Q: The target is a YdhG-like domain-containing protein: MSNDIAKFCTMVEDRFTPTIKALANIILQNDAAAIRSIGKMMSSDALLYCQQDIMKYAITCHAKHISLHLMPIYCYADIHTKYKNLIKAGKFQKGCINFSNLDDIPLMEIGQMIVECAAKPYPTQYQLDRLLK

The starting nanobody, numbered sequentially like the target, is: QVQLVESGGGLVQAGGSLRLSCAASGSTFRFKSMGWYRQAPGKQREVVATSINERYIKYADSVKGRFTISRDNDKNTVDLQMNNLKPEDTADYYCRALNSFFEGDDIEYWGQGTQVTVSS

Co-folded model of the target and the binder:
């Protein structure tokens, strides 16, 4: 277990820890190009996963839910549509999935989604144009 | 509260060199990109160079080959090495930092500027 995951878990309520660890490990196992660190997403503490210094995934913890942020589902509508149909636990937004019921997290489907995210080009040219303009 | 502070501007003769530096304070996160913009009297502000990292860098055509941007990701600093300066490079130079995660959530910060004057 890496020090980053353990450190991030000291910042959240204990009931979220198993889910945070599971999500963090699934990203690690299925997208090796994304480098983990502790940081901020806006003003929230986050477990960040960056590819070439551009955030690709993040885990944030809130009062009553955990958010899994995935820029590839924001950038690639085919992945978003496919996994919104396959993952019934959680609430999809344009670039994230919010998990309020922690007992029924579909880790196999999330892992498959991360594999597909890892297979797409990242960063996208649109992101580069915005960041370099 | 984030502050960007530029340094290194001044007066230099054509053909000379200057190095601009920009340091960020008050931030607990690494900016997604940093860069330099300039504004000459009577003109609109224009991009000079921007960098996400060593791989993703953009230069204005007018400065390619003469200017080099570099970042220190650990210190949230960005420098601009300006060589073979020309009178046309005379402008106020502004540091910009961008923190952006999603479309529409861009947060950008600007420094106060540093004057570069290139005399012939």
């Amino acid at each position: 277990m890496s020090n980053d995951i353990a450190k991030f878990c000291t910042m959240v309520e204990d009931r979220f820890t198993p889910t945070i660890k599971a999500l963090a490990n699934i990203i690690l196992q299925n997208d090796a190009a994304a480098i983990r660190s502790i940081g901020k997403m806006m003003s929230s503490d986050a477990l960040l996963y960056c590819q070439q210094d551009i955030m690709k995934y993040a885990i944030t913890c809130h009062a009553k839910h955990i958010s899994l942020h995935l820029m590839p589902i924001y950038c690639y509508a085919d992945i978003h549509t496919k996994y919104k149909n396959l993952i019934k636990a959680g609430k999809f937004q344009k670039g994230c999935i919010n998990f309020s019921n922690l007992d029924d997290i579909p880790l196999m489907e999330i892992g498959q989604m991360i594999v597909e995210c890892a297979a797409k080009p990242y960063p996208t040219q649109y992101q580069l144009d915005r960041l370099l303009k | 509260q984030v502050q960007l502070v530029e340094s290194g501007g001044g007066l230099v003769q054509a053909g000379g060199s200057l190095r601009l530096s920009c340091a960020a304070s008050g931030s607990t996160f690494r900016f997604k990109s940093m860069g330099w913009y300039r504004q000459a009297p009577g003109k609109q502000r224009e991009v000079v160079a921007t960098s996400i990292n060593e791989r993703y860098i953009k230069y204005a055509d007018s400065v390619k080959g003469r200017f080099t941007i570099s970042r220190d990701n650990d210190k949230n600093t960005v420098d601009l090495q300006m060589n073979n300066l020309k009178p046309e490079d005379t402008a106020d130079y502004y540091c910009r930092a961008l923190n952006s995660f999603f479309e529409g959530d861009d947060i950008e910060y600007w420094g106060q500027g540093t004057q570069v004057t290139v005399s012939s």

A: Every structure and binding effect here is computed, not measured.

Q: The first step is Y56F in CDR2. Binder Y56 hydrogen-bonds to target Q52 and rests against Q52, P123 and L128. Is binding enhanced?

A: No, predicted binding is essentially unaltered. Phenylalanine loses the hydrogen bond but touches the same three residues, suggesting that the hydroxyl adds little. The starting design remains the template, meaning the best so far.

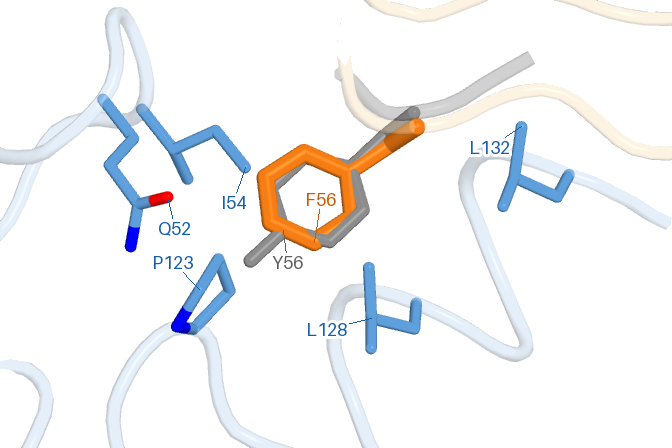
Y56F, with the old side chain gray, the new one orange, and target Q52, I54, P123, L128 and L132 blue. Dashes in these pictures mark polar contacts in a single prediction; the text counts only contacts that most of the models share.

Q: Consider F102W in CDR3, where phenylalanine lies against target M41 and M71. Does it raise, lower, or preserve binding?

A: It preserves predicted binding. Tryptophan also reaches target M55, H69 and L70, but the wider contact brings no clear benefit. F102 stays.

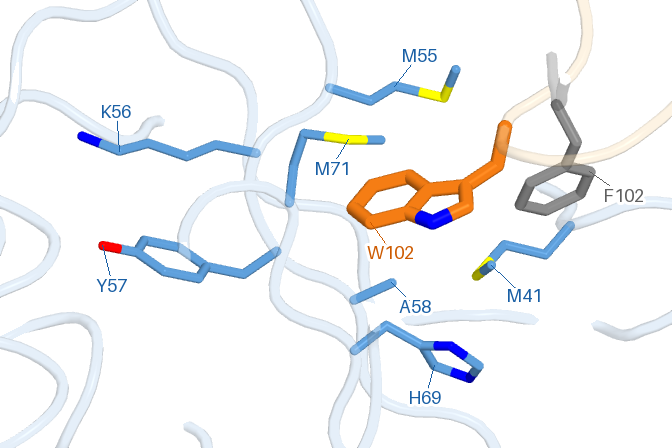
F102W among target M41, M55, H69 and M71.

Q: I'm deciding whether to order N99Y with E103D, both in CDR3. N99 has no stable contact, while E103 leans on target Y74 and hydrogen-bonds to Y74 and Y126. Is the pair better or worse than the template?

A: Better; predicted binding improves, and both mutations enter the template. Y99 meets target M42, while D103 loses those hydrogen bonds and only grazes Y74, K94 and G95. Binder F29 gains target M42 and binder F102 gains target K56 and Y57, though binder F101 leaves M41. Added nonpolar contact may explain the gain, but neither mutation can be credited alone.

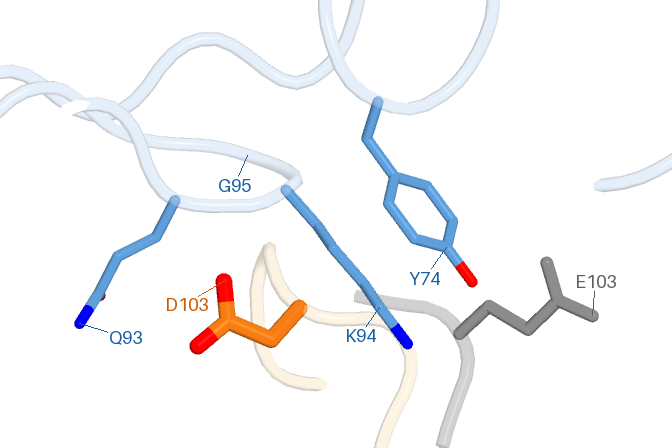
E103D near target Y74, Q93, K94 and G95.

Q: S51 in CDR2 only brushes target L132. Is binding enhanced by S51D?

A: No, it is predicted to be greatly diminished, so S51 stays. No reliable bound arrangement emerges. A charge beside a nonpolar leucine may be costly, or it may disturb the loop.

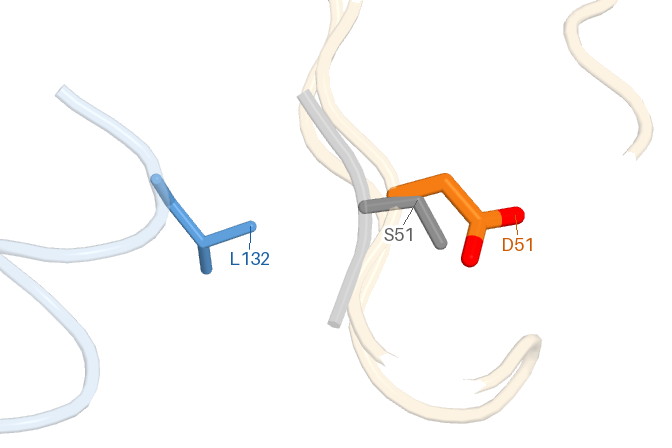
S51D beside target L132.

Q: Consider I57L in CDR2, where isoleucine also just skims target L132. Does it raise, lower, or preserve binding?

A: It preserves computed binding. Leucine makes the same marginal contact, so the different branching probably matters little. The template keeps I57.

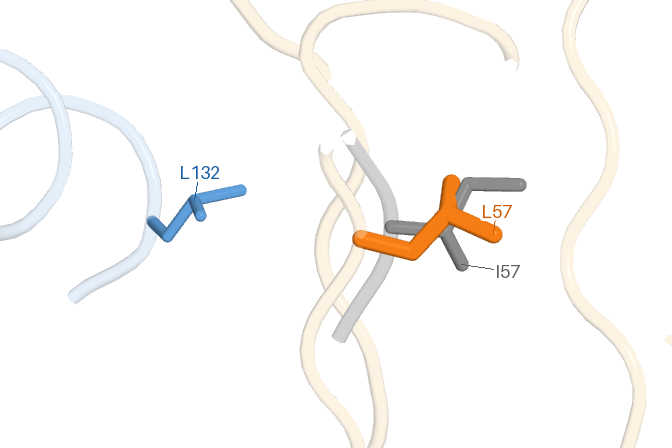
I57L beside target L132.

Q: What about S33V in CDR1 with L98F in CDR3? Both original residues touch target L131, and S33 hydrogen-bonds to its backbone. Better or worse?

A: Far worse; predicted binding drops, and neither is kept. Both replacements still touch L131, but valine cannot make serine's hydrogen bond. Binder F102 gains target Y74 and Q127, while binder R30, K32 and N53 lose links to target D53, L131 and Q52, respectively. The missing hydroxyl or the added bulk could be responsible.

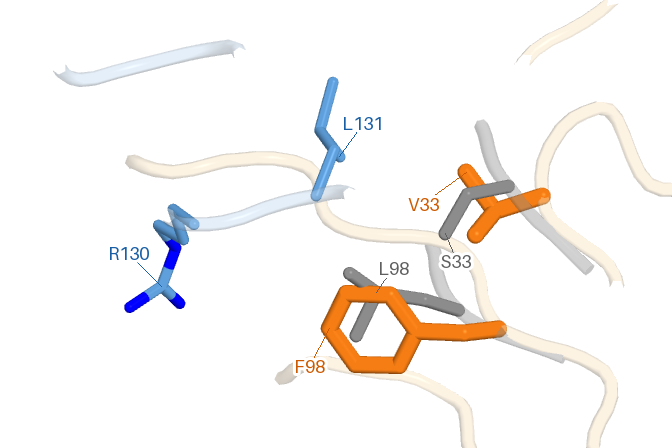
S33V and L98F near target R130 and L131.

Q: F101 in CDR3 now rests on target M42. Is binding enhanced by F101W?

A: No, modelled binding is diminished, and the template stands. Tryptophan contacts target M41 instead. Binder R30 loses its salt bridge to target D53, F102 loses target L70, and G104 loses its backbone hydrogen bond to target R130. The larger ring seems to displace its neighbours.

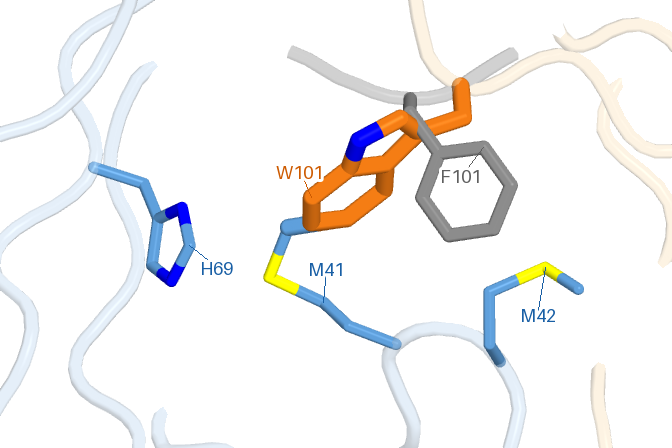
F101W near target M41, M42 and H69.

Q: Consider I52Q in CDR2. This isoleucine nestles among target I54, L131 and L132. Does the mutation raise, lower, or preserve binding?

A: It lowers predicted binding sharply, and the binder can no longer be placed with confidence. A polar amide probably suits this hydrophobic cluster poorly. I52 stays.

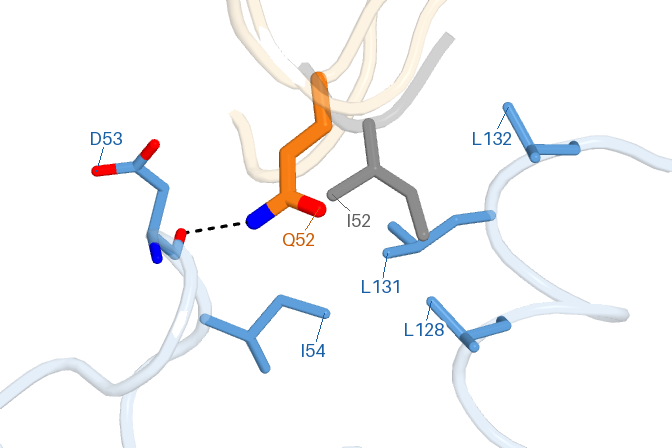
I52Q among target I54, L128, L131 and L132.

Q: K32 in CDR1 lies against target M55 and L131. Would K32Q bind better or worse than the template?

A: Better; predicted binding improves, and K32Q is carried forward. Glutamine keeps the L131 contact, and binder D103 settles against target K94. Removing a charge from nonpolar surroundings plausibly helps.

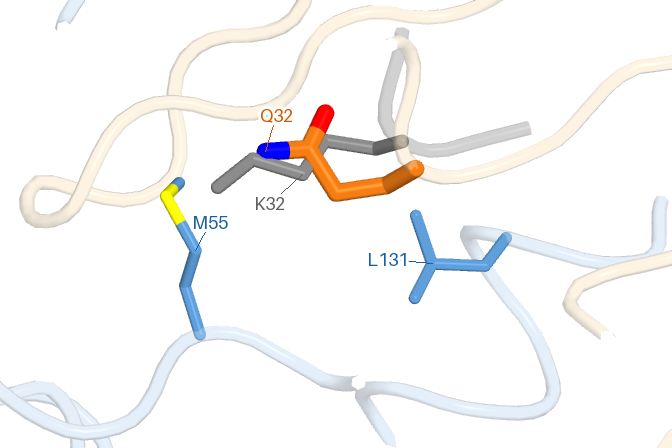
K32Q beside target M55 and L131.

Q: In CDR3, Y99 touches target M42, and D106 forms a salt bridge with target R130. Is binding enhanced by Y99M with D106T?

A: No, predicted binding is diminished, so both are dropped. M99 contacts target M55 instead, and T106 offers R130 only a hydrogen bond. Binder T28 and F29 leave target K40. Target D53 loses its salt bridge with binder R30, though it touches that residue and hydrogen-bonds to binder N53. Weaker charge pairing may contribute, but the two mutations' effects cannot be separated.

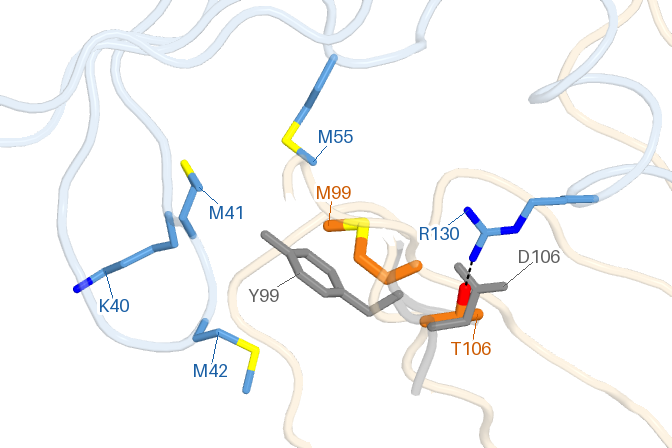
Y99M and D106T near target K40, M42, M55 and R130.

Q: Consider G104E in CDR3, where the glycine backbone hydrogen-bonds to target R130. Does it raise, lower, or preserve binding?

A: It lowers computed binding, so G104 stays. Glutamate merely grazes target Y74, and R130 bonds to the backbone of binder F101 instead. Binder F102 and D103 lose target L70 and K94, respectively. The loop may need glycine's small size or flexibility.

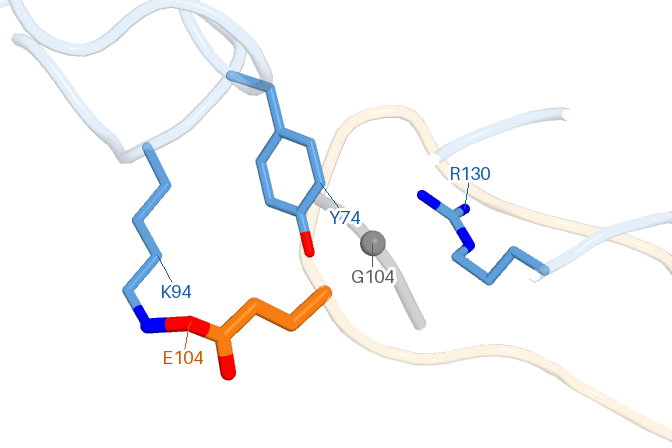
G104E near target Y74, K94 and R130.

Q: This step repeats F101W, now on the template carrying K32Q. F101 still rests on target M42. Better or worse?

A: Far worse; predicted binding drops, and the template is unchanged. Tryptophan reaches target M41, M55 and M71. Binder F102 gains target G95 but loses M55 and K56, and binder D103 leaves target K94. The large ring may compete for the surface F102 uses.

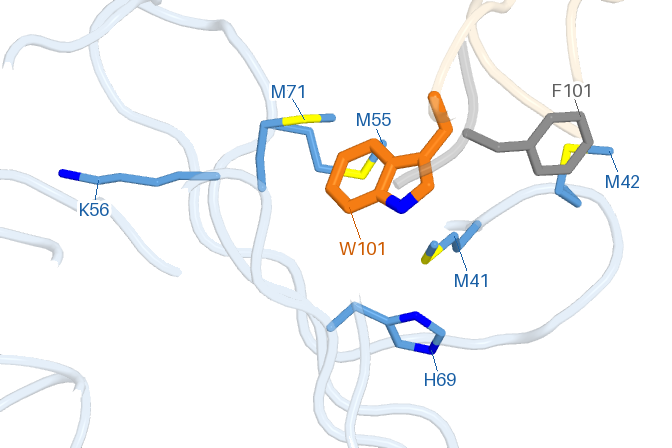
F101W among target M41, M42, M55 and M71.

Q: Is binding enhanced by F101N, which replaces that same ring on target M42 with a small amide?

A: Yes, predicted binding is enhanced, and F101N joins the template. Asparagine only skims target M71 and R130, but binder D103 gains hydrogen bonds to target Q93 and the backbone of K94 and G95. Less bulk probably lets the loop settle better, which also fits both tryptophan results.

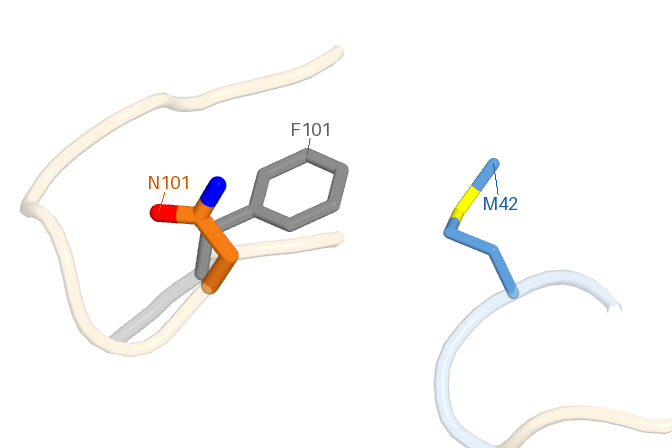
F101N beside target M42.

Q: Consider G104V. In this template, the glycine only lightly touches target Y74 and R130. Does valine raise, lower, or preserve binding?

A: It lowers predicted binding greatly, so glycine remains. Valine hardly reaches Y74. Binder Y99 gains a hydrogen bond to the target M42 backbone, and D103 meets target C96. However, binder S100 and D103 lose hydrogen bonds to target R130 and Q93, respectively, and F102 loses target A58. As with glutamate, a side chain here appears to distort the loop.

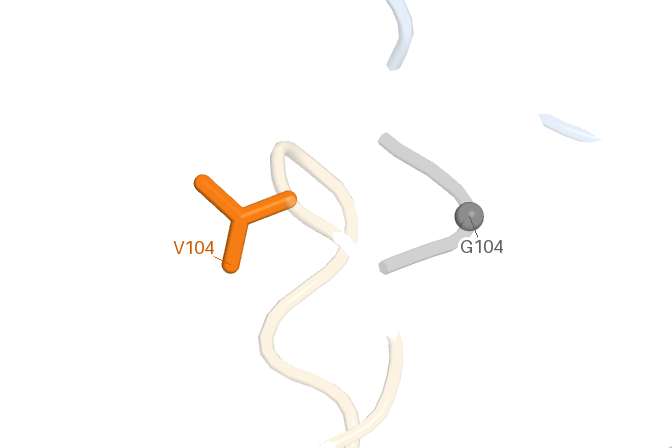
G104V, with no target residue close enough to be drawn.

Q: Would F102L with Y109T, both in CDR3, be better or worse? F102 sits among target M41, M55, K56, Y57, A58, H69, L70 and M71, while Y109 brushes target M42.

A: Far worse; predicted binding drops, and neither is kept. Leucine retains all those partners except L70, and T109 makes no stable contact. CDR1 also changes: F31 gains target L48, C50 and M55, while T28 and F29 lose target K40, and F29 loses M42. Leucine may fill the site less well, or Y109 may support the loops; this step cannot distinguish them.

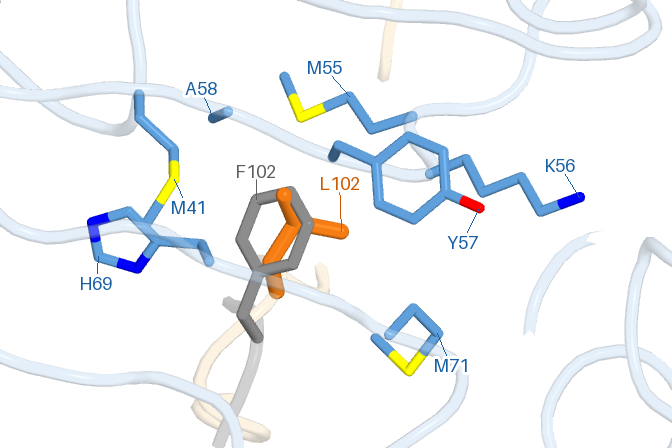
F102L among target M41, M55, Y57, H69 and M71.

Q: Which design is best overall?

A: The template with K32Q, N99Y, F101N and E103D has a confidently modelled interface and is predicted to bind far better than the start: QVQLVESGGGLVQAGGSLRLSCAASGSTFRFQSMGWYRQAPGKQREVVATSINERYIKYADSVKGRFTISRDNDKNTVDLQMNNLKPEDTADYYCRALYSNFDGDDIEYWGQGTQVTVSS

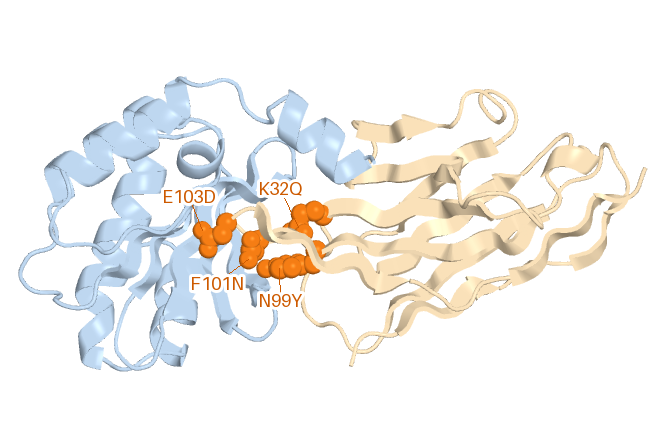
The final complex, with the target pale blue, the binder pale orange and the mutated side chains as orange spheres.

Q: What does this target want from a binder?

A: The predictions favor nonpolar side chains on two surfaces. Binder I52, Y56 and L98 cover the patch formed by target I54, L128, L131 and L132. On the methionine-rich surface, binder F29 and Y99 cover target M42, while an aromatic residue at binder position 102 lies against M41, M55 and M71.

Around these, the favored design makes polar links. Binder S33, T50 and Y37 hydrogen-bond to the target backbone from L131 to K133, and D103 bonds to the target loop from Q93 to G95. Binder R30 pairs with target D53, and acidic D106 and E108 face the target's basic end at R130 and K133.

The predictions also favor neutral glutamine at binder position 32, small asparagine at 101 and glycine at 104. They disfavor aspartate at 51, glutamine at 52 and tryptophan at 101, where extra contacts appear to come at the expense of neighbouring residues.